The chosen site on the bacterial ribonuclease VapC poses a problem of mixed chemistry. Its helices and loops place aromatic and aliphatic side chains among many charged and polar ones, so a binder has to cover nonpolar surface without stranding groups that would otherwise bond to water. The binder here is an 81-residue miniprotein with two helices joined by a long, acidic loop. All structures, and every verdict on whether an edit strengthens, weakens or preserves binding, are computed rather than measured.

Target sequence: MTGLKYMFDTNTVSHLFRQPTGSVAERIAEVGQDNICVSIVVAAEMRYGSRKKNSVRLIDAVEDYLARIEVVPFAPPADQSYAKIRLALEGGGIPISPNDMLIAAHALSLGMTLVTDNVREFARVEGLSIENWVQRKEPTR

Starting binder: QKSKKEQKKEAEKEAKRLKKLLERYLKEHGIDENADINLFAGDDDDDDDDDEMQKIIALAPLFFKIFLKYLKALQLIKKLQ

Folding the sequences together gives this model.
């Protein structure tokens, strides 16, 4: 999988689903879908969230998307990266969510850029390359 | 050569068609593209826009099928560059 350079977090996929012609899709067109993947942790969150909302339509959309994108298993050396990340963040006293730590460790261990809208949260992970492909507009409220 | 160039042109035409279809579909169904809703959040319900979520959920099969075709067209355009 030498072509994989970008790993999406769950929120980025959500934005893509809601804004299929928006800034995330534009960046996909620029870099190529072949260079993009999701962690198995993100796939788990998407499956959980769609089932929690109890929407057969969203569940089907999630399964169709996951069948078309590379879902990367969480495997060594991601476990080593996770341990380092967790210890470093605990030393700083400000936690990030357990699943976000797994996702960050996954991207870091593979030398991939994590694509996330939670830049502030993930910027605390030393050595992690981060991009945000979401362009926010004014809030509807 | 000619086949690649022609394939790219067809993919670009398809991408434009699908993009317009997606945009019209969202507009016709009153979807606020700027709503900041996480479709996959399980218990993160400071999002009080249940009506907006229900609109998105109701569109899921047809809308997402068109969306995935759009992504496929974009991927093909990139591959043929």

Each variant is built on the current lead, initially the starting binder, and compared with it. Edited positions always belong to the binder.

## Variant 1: position 57

Tryptophan in place of Ile57, in the second helix, is expected to hurt. Isoleucine rests against target Ser55, whereas the tryptophan variant cannot be placed reliably on the target. The indole may be too bulky for this spot, and the edit is dropped.

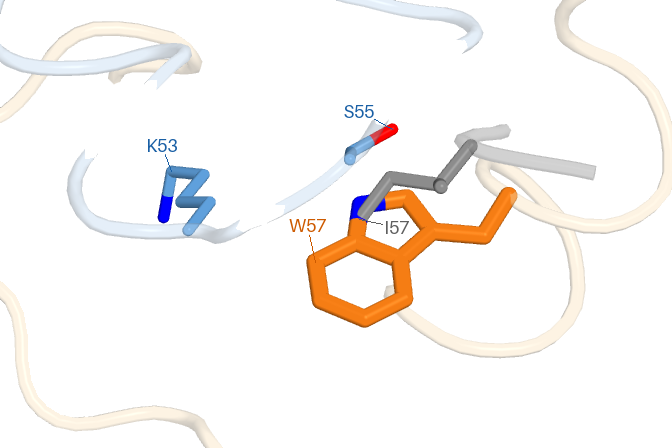
Tryptophan in place of Ile57 near target Lys53 and Ser55, with the old side chain gray, the new one orange and target residues blue. These views use one predicted model apiece and draw its polar contacts as dashes; the description keeps to bonds found in a majority of the models.

## Variant 2: position 36

Glutamate in place of Asp36 comes out behind in the prediction. This loop aspartate forms a salt bridge with target Arg136. Glutamate keeps the charge and adds one methylene, yet no dependable complex emerges. Reach may therefore matter as well as charge, and aspartate stays.

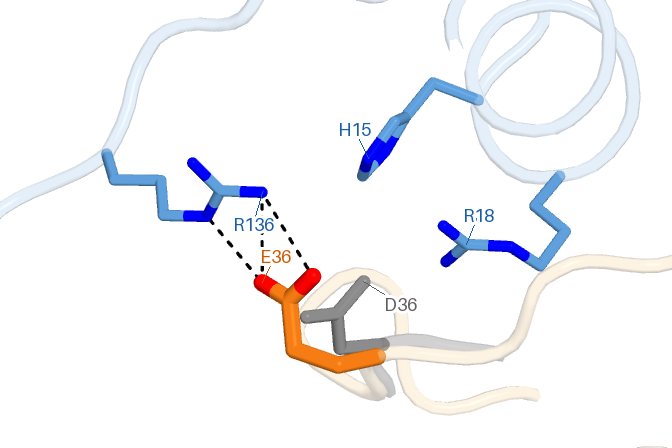
Glutamate in place of Asp36, with target His15, Arg18 and Arg136.

## Variant 3: position 60

Tyrosine in place of Ala60, in the second helix, is predicted to be harmful. The alanine methyl lies against target Arg57, where a phenol ring plausibly lacks room. The variant's placement is too uncertain to confirm this, and the current lead stands.

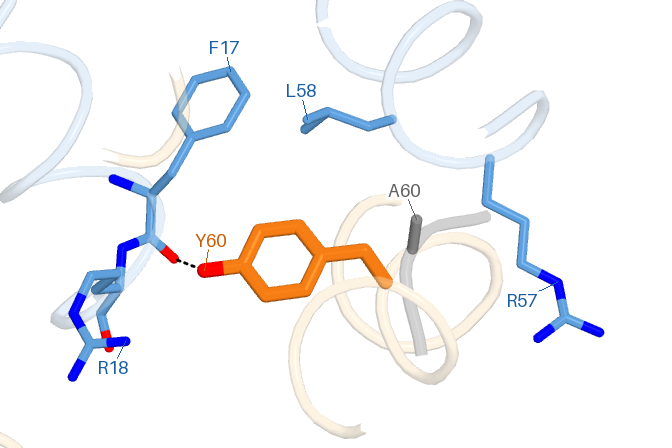
Tyrosine in place of Ala60, with target Phe17, Arg18, Arg57 and Leu58.

## Variant 4: positions 26 and 40

With methionine in place of both Leu26 and Phe40, the design scores below the current lead. Leu26, in the first helix, only grazes target Arg18 and Pro20, but the loop's Phe40 nestles among target Thr10, Val13, Ser14, Phe17, Met46, Leu58 and Val62. The variant has no well-defined binding mode. Losing the ring seems the likelier cause, although the pairing prevents attribution, and neither edit is kept.

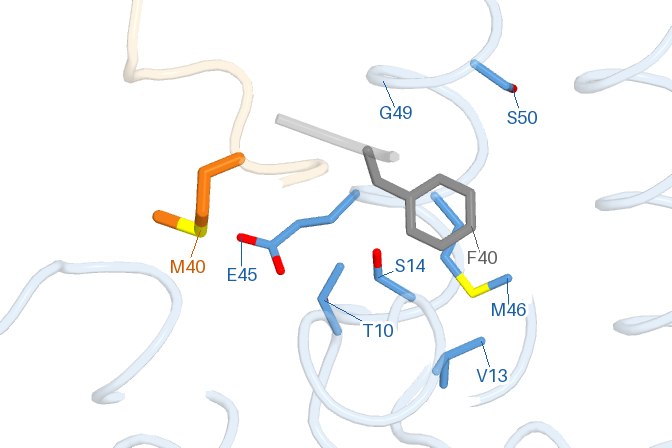
Methionine in place of Phe40, overlaid on the earlier design's pose, with target Thr10, Val13, Ser14 and Met46.

## Variant 5: positions 35 and 39

Glutamate in place of Ala35, together with tyrosine in place of Leu39, is expected to hurt. Both original loop residues hydrogen-bond through their backbones, to target Arg18 and Ser14 respectively, and Leu39 also touches target Phe17, Arg18 and Leu58. The model offers no trustworthy new contacts to show which edit is responsible, and both are discarded.

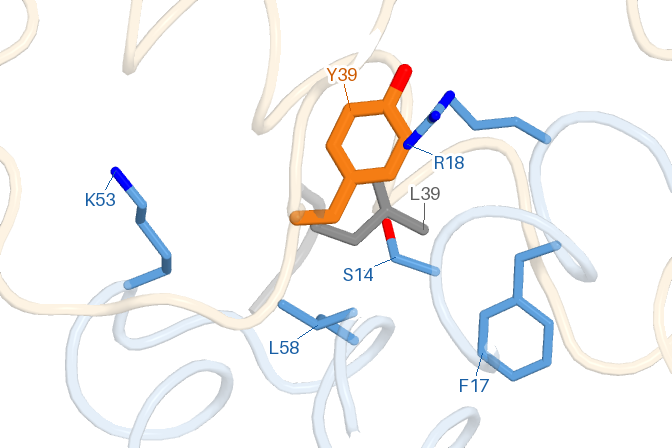
Tyrosine in place of Leu39, with target Ser14, Phe17, Arg18, Lys53 and Leu58.

## Variant 6: position 53

Tryptophan in place of Met53, in the second helix, comes out behind in the prediction. The flexible methionine lies along target Lys53, a fit that a large, rigid indole may be unable to copy. No convincing arrangement of the two chains is found, and methionine remains.

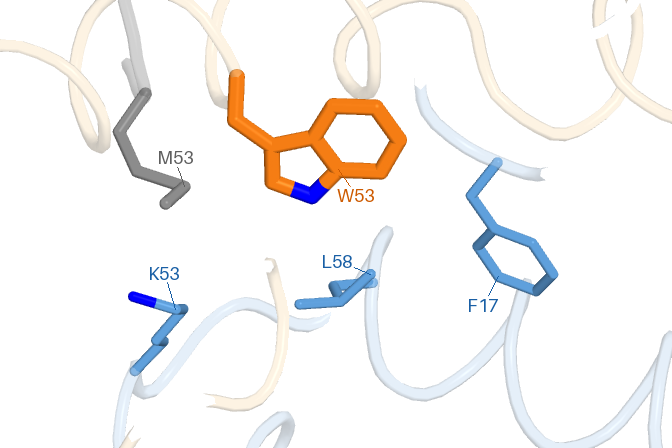
Tryptophan in place of Met53, with target Phe17, Lys53 and Leu58.

## Variant 7: positions 26 and 37

Tyrosine in place of Leu26 and valine in place of Ile37 are together predicted to be helpful. Where leucine hardly reaches the target, tyrosine lies against target Arg18 and Pro20 and hydrogen-bonds to the backbone of Phe17. In the loop, valine keeps the backbone bond to target Ser14 but gives up isoleucine's contact with Arg18. Tyrosine's reach and hydroxyl offer a plausible explanation, though neither edit is tested alone. This variant becomes the current lead.

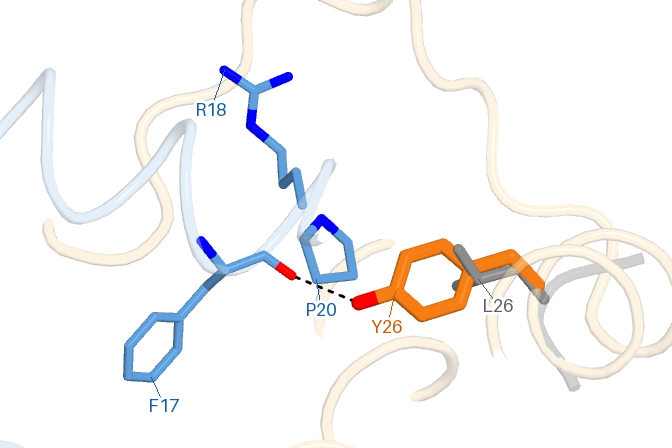
Tyrosine in place of Leu26, with target Phe17, Arg18 and Pro20.

## Variant 8: positions 58 and 74

Glycine in place of Ala58, combined with isoleucine in place of Leu74, scores below the current lead. Both sit in the second helix, where Ala58 brushes target Arg57 and Leu74 meets target Ala29. How the variant docks is unclear. Flexible glycine and beta-branched isoleucine each favor a helix less than the residues they replace, which may contribute. The pair is set aside.

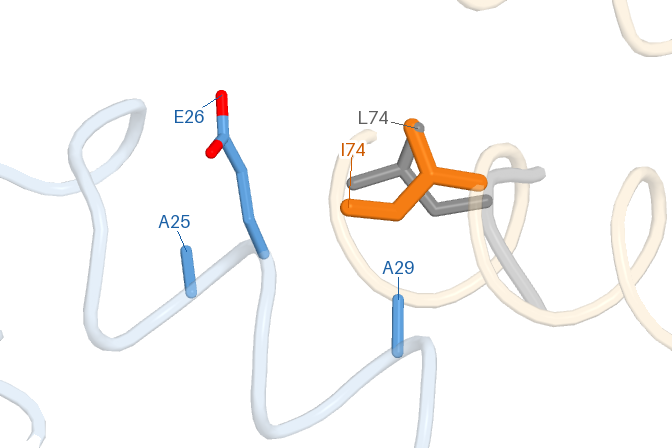
Isoleucine in place of Leu74, overlaid on the earlier design's pose, with target Ala25, Glu26 and Ala29.

## Variant 9: positions 22 and 37

Tyrosine in place of Leu22, with isoleucine in place of Val37, comes out far ahead in the prediction. In the first helix, leucine's contacts with target Pro20 and Thr21 give way to tyrosine's with Gln19 and Pro20. The restored isoleucine again leans on target Arg18 and now makes backbone hydrogen bonds to both Ser14 and Arg18.

Elsewhere, binder Lys19 gains a bond to the backbone of target Thr21, while binder Glu23 and Asn34 engage target Lys137 through a salt bridge and a hydrogen bond. The gain may reflect this wider polar network and cannot be assigned to either edit. Both carry forward.

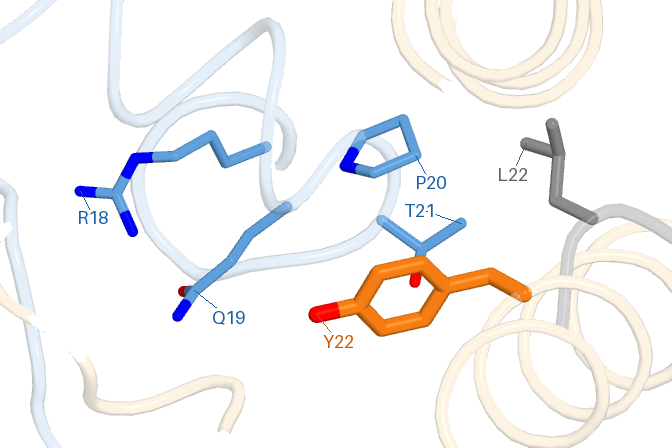
Tyrosine in place of Leu22, with target Arg18, Gln19, Pro20 and Thr21.

## Variant 10: position 40

Tyrosine in place of Phe40 is expected to hurt severely. Phenylalanine occupies a largely nonpolar pocket formed by target Thr10, Val13, Ser14, Phe17, Met46 and Val62, whereas tyrosine lies against target Glu45 and Tyr48. Nearby, binder Ile37 loses its backbone bond to target Ser14. The pocket probably cannot accommodate the added hydroxyl, so that the ring moves and disturbs the loop. Phenylalanine is retained.

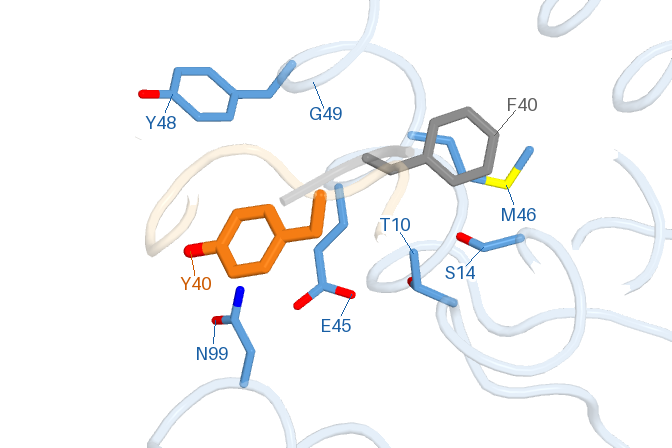
Tyrosine in place of Phe40, with target Thr10, Ser14, Glu45, Met46 and Tyr48.

## Variant 11: positions 64 and 70

Serine in place of Phe64 and aspartate in place of Tyr70 are jointly predicted to be harmful. Phe64 covers target Phe17, Asp64 and Tyr65, while serine reaches only Asp64, with which it hydrogen-bonds. Tyr70 lies across target Thr21, Ala25 and Glu26 and bonds to that glutamate, whereas aspartate finds no lasting partner. Stripping two rings from the second helix probably sacrifices buried surface, and aspartate may be repelled by target Glu26. The effects cannot be separated, and neither edit is adopted.

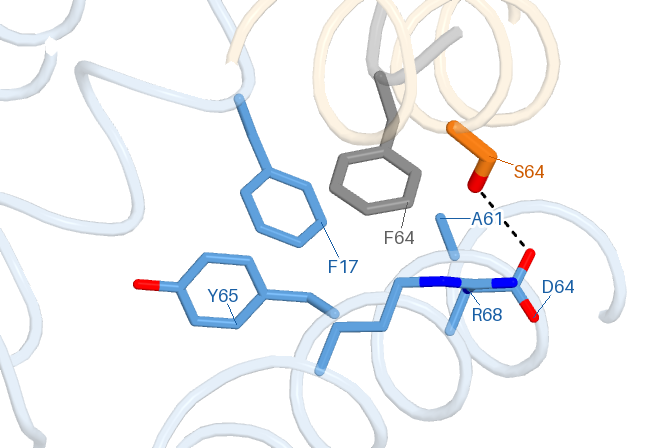
Serine in place of Phe64, with target Phe17, Ala61, Asp64, Tyr65 and Arg68.

## Variant 12: position 66

Valine in place of Ile66, in the second helix, is predicted to be harmless but no better. Either side chain touches target Pro20, suggesting that isoleucine's extra carbon is dispensable. Packing elsewhere shows both gains and losses, and the current lead keeps isoleucine.

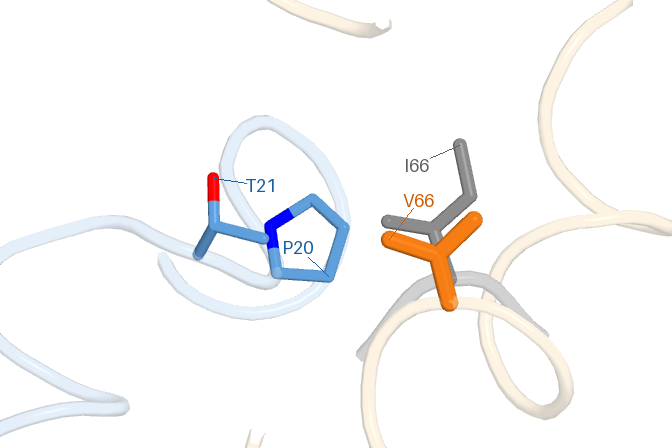
Valine in place of Ile66, with target Pro20 and Thr21.

## Variant 13: position 42

Aspartate in place of the loop's Gly42 scores about level with the current lead. Glycine only skims target Tyr48 and Lys52, while aspartate touches and hydrogen-bonds to Tyr48 and forms a salt bridge with Lys52. These additions bring no predicted gain, perhaps because they merely repay the cost of removing water from charged groups. The edit is not carried forward.

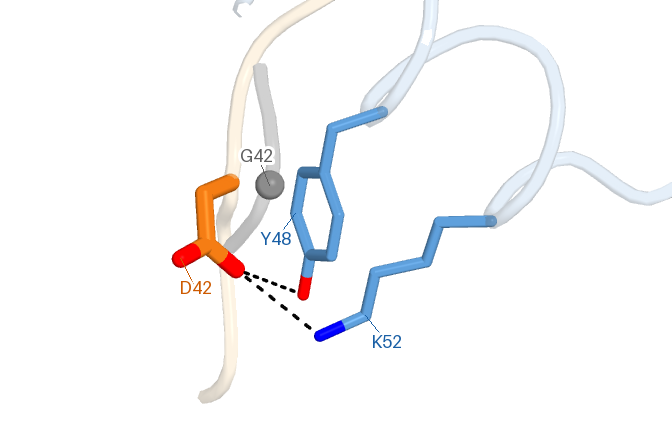
Aspartate in place of Gly42, with target Tyr48 and Lys52.

## Variant 14: position 39

Tyrosine in place of Leu39, now on its own, comes out behind in the prediction. It preserves leucine's backbone bond to target Ser14 and contacts with Phe17 and Arg18, and also reaches target Leu58. However, binder Ile37 stops resting on target Arg18, and binder Glu33 and Asn34 lose their links to target Lys137. Despite some new contacts elsewhere, the larger ring may unsettle the surrounding loop. Leucine stays.

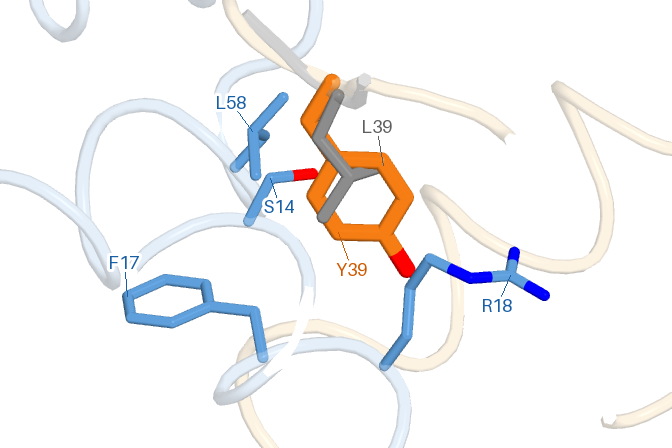
Tyrosine in place of Leu39, with target Ser14, Phe17, Arg18 and Leu58.

## Variant 15: position 22

Glutamine in place of Tyr22 scores above the current lead. It retains the contacts with target Gln19 and Pro20 and adds hydrogen bonds to Gln19 and Thr21, including the threonine's backbone. A flexible amide that both donates and accepts hydrogen bonds appears to suit this polar target loop better than a phenol does. Although binder Glu33 loses its salt bridge to target Lys137, the variant becomes the current lead.

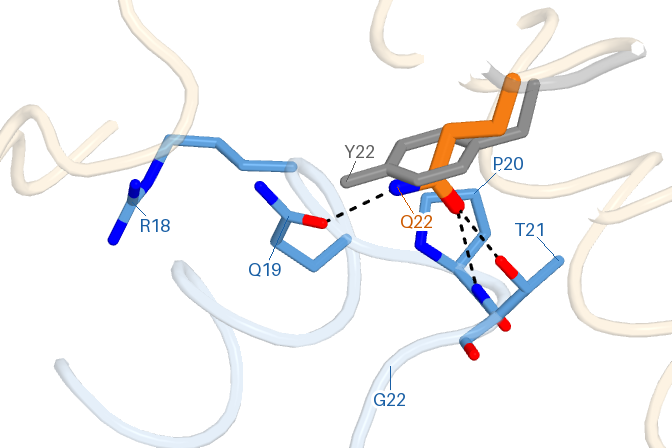
Glutamine in place of Tyr22, with target Gln19, Pro20 and Thr21.

## Variant 16: positions 37 and 53

Valine in place of Ile37, with glutamine in place of Met53, is expected to make little difference. Valine keeps both backbone bonds, to target Ser14 and Arg18, but loses the packing against Arg18. Glutamine makes only glancing contact with target Lys53, against which methionine rests. These side-chain contacts seem to contribute little, unless the two edits offset each other. The current lead is unchanged.

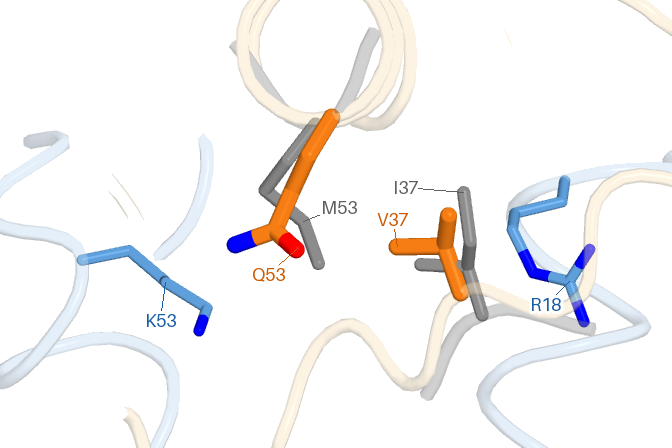
Valine in place of Ile37 and glutamine in place of Met53, with target Arg18 and Lys53.

## The resulting design

Variant 15 is the best design overall and comes out far ahead of the start in the prediction, with a confidently modelled interface. Its only net edits are glutamine in place of Leu22 and tyrosine in place of Leu26.

Final binder: QKSKKEQKKEAEKEAKRLKKLQERYYKEHGIDENADINLFAGDDDDDDDDDEMQKIIALAPLFFKIFLKYLKALQLIKKLQ

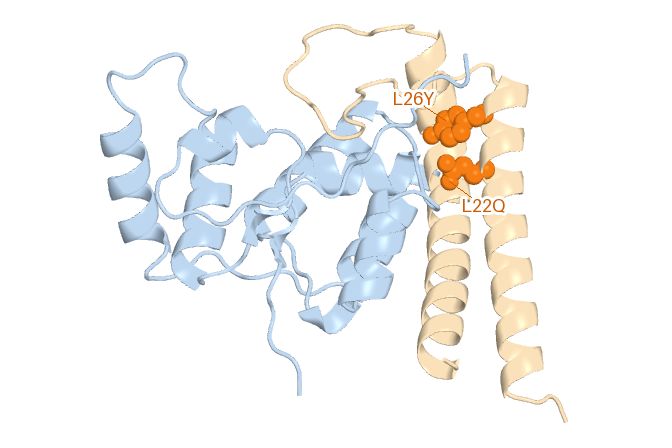
The whole final complex, with the target pale blue, the binder pale orange and the changed side chains, Gln22 and Tyr26, as orange spheres.

The predictions favor a binder whose loop seats Phe40 in the pocket around target Val13, Phe17, Met46 and Val62, with leucine beside it at position 39. The backbone of binder residues 35, 37 and 39 secures this loop against target Ser14 and Arg18, and either isoleucine or valine appears acceptable at 37. In the first helix, they favor side chains that both pack and hydrogen-bond along target Arg18 to Thr21, namely glutamine at 22 and probably tyrosine at 26. The second helix supplies broad nonpolar cover, including the rings of Phe63, Phe64, Phe67 and Tyr70.

The predictions disfavor tyrosine at binder position 39 and especially at 40, large aromatics at 53, 57 and 60, a longer acid at 36, and replacing both rings at 64 and 70 with small polar groups. An added salt bridge at 42 brings no expected benefit, so new polar contacts look most useful along the target's Gln19 to Thr21 loop, with the phenylalanine anchor left intact.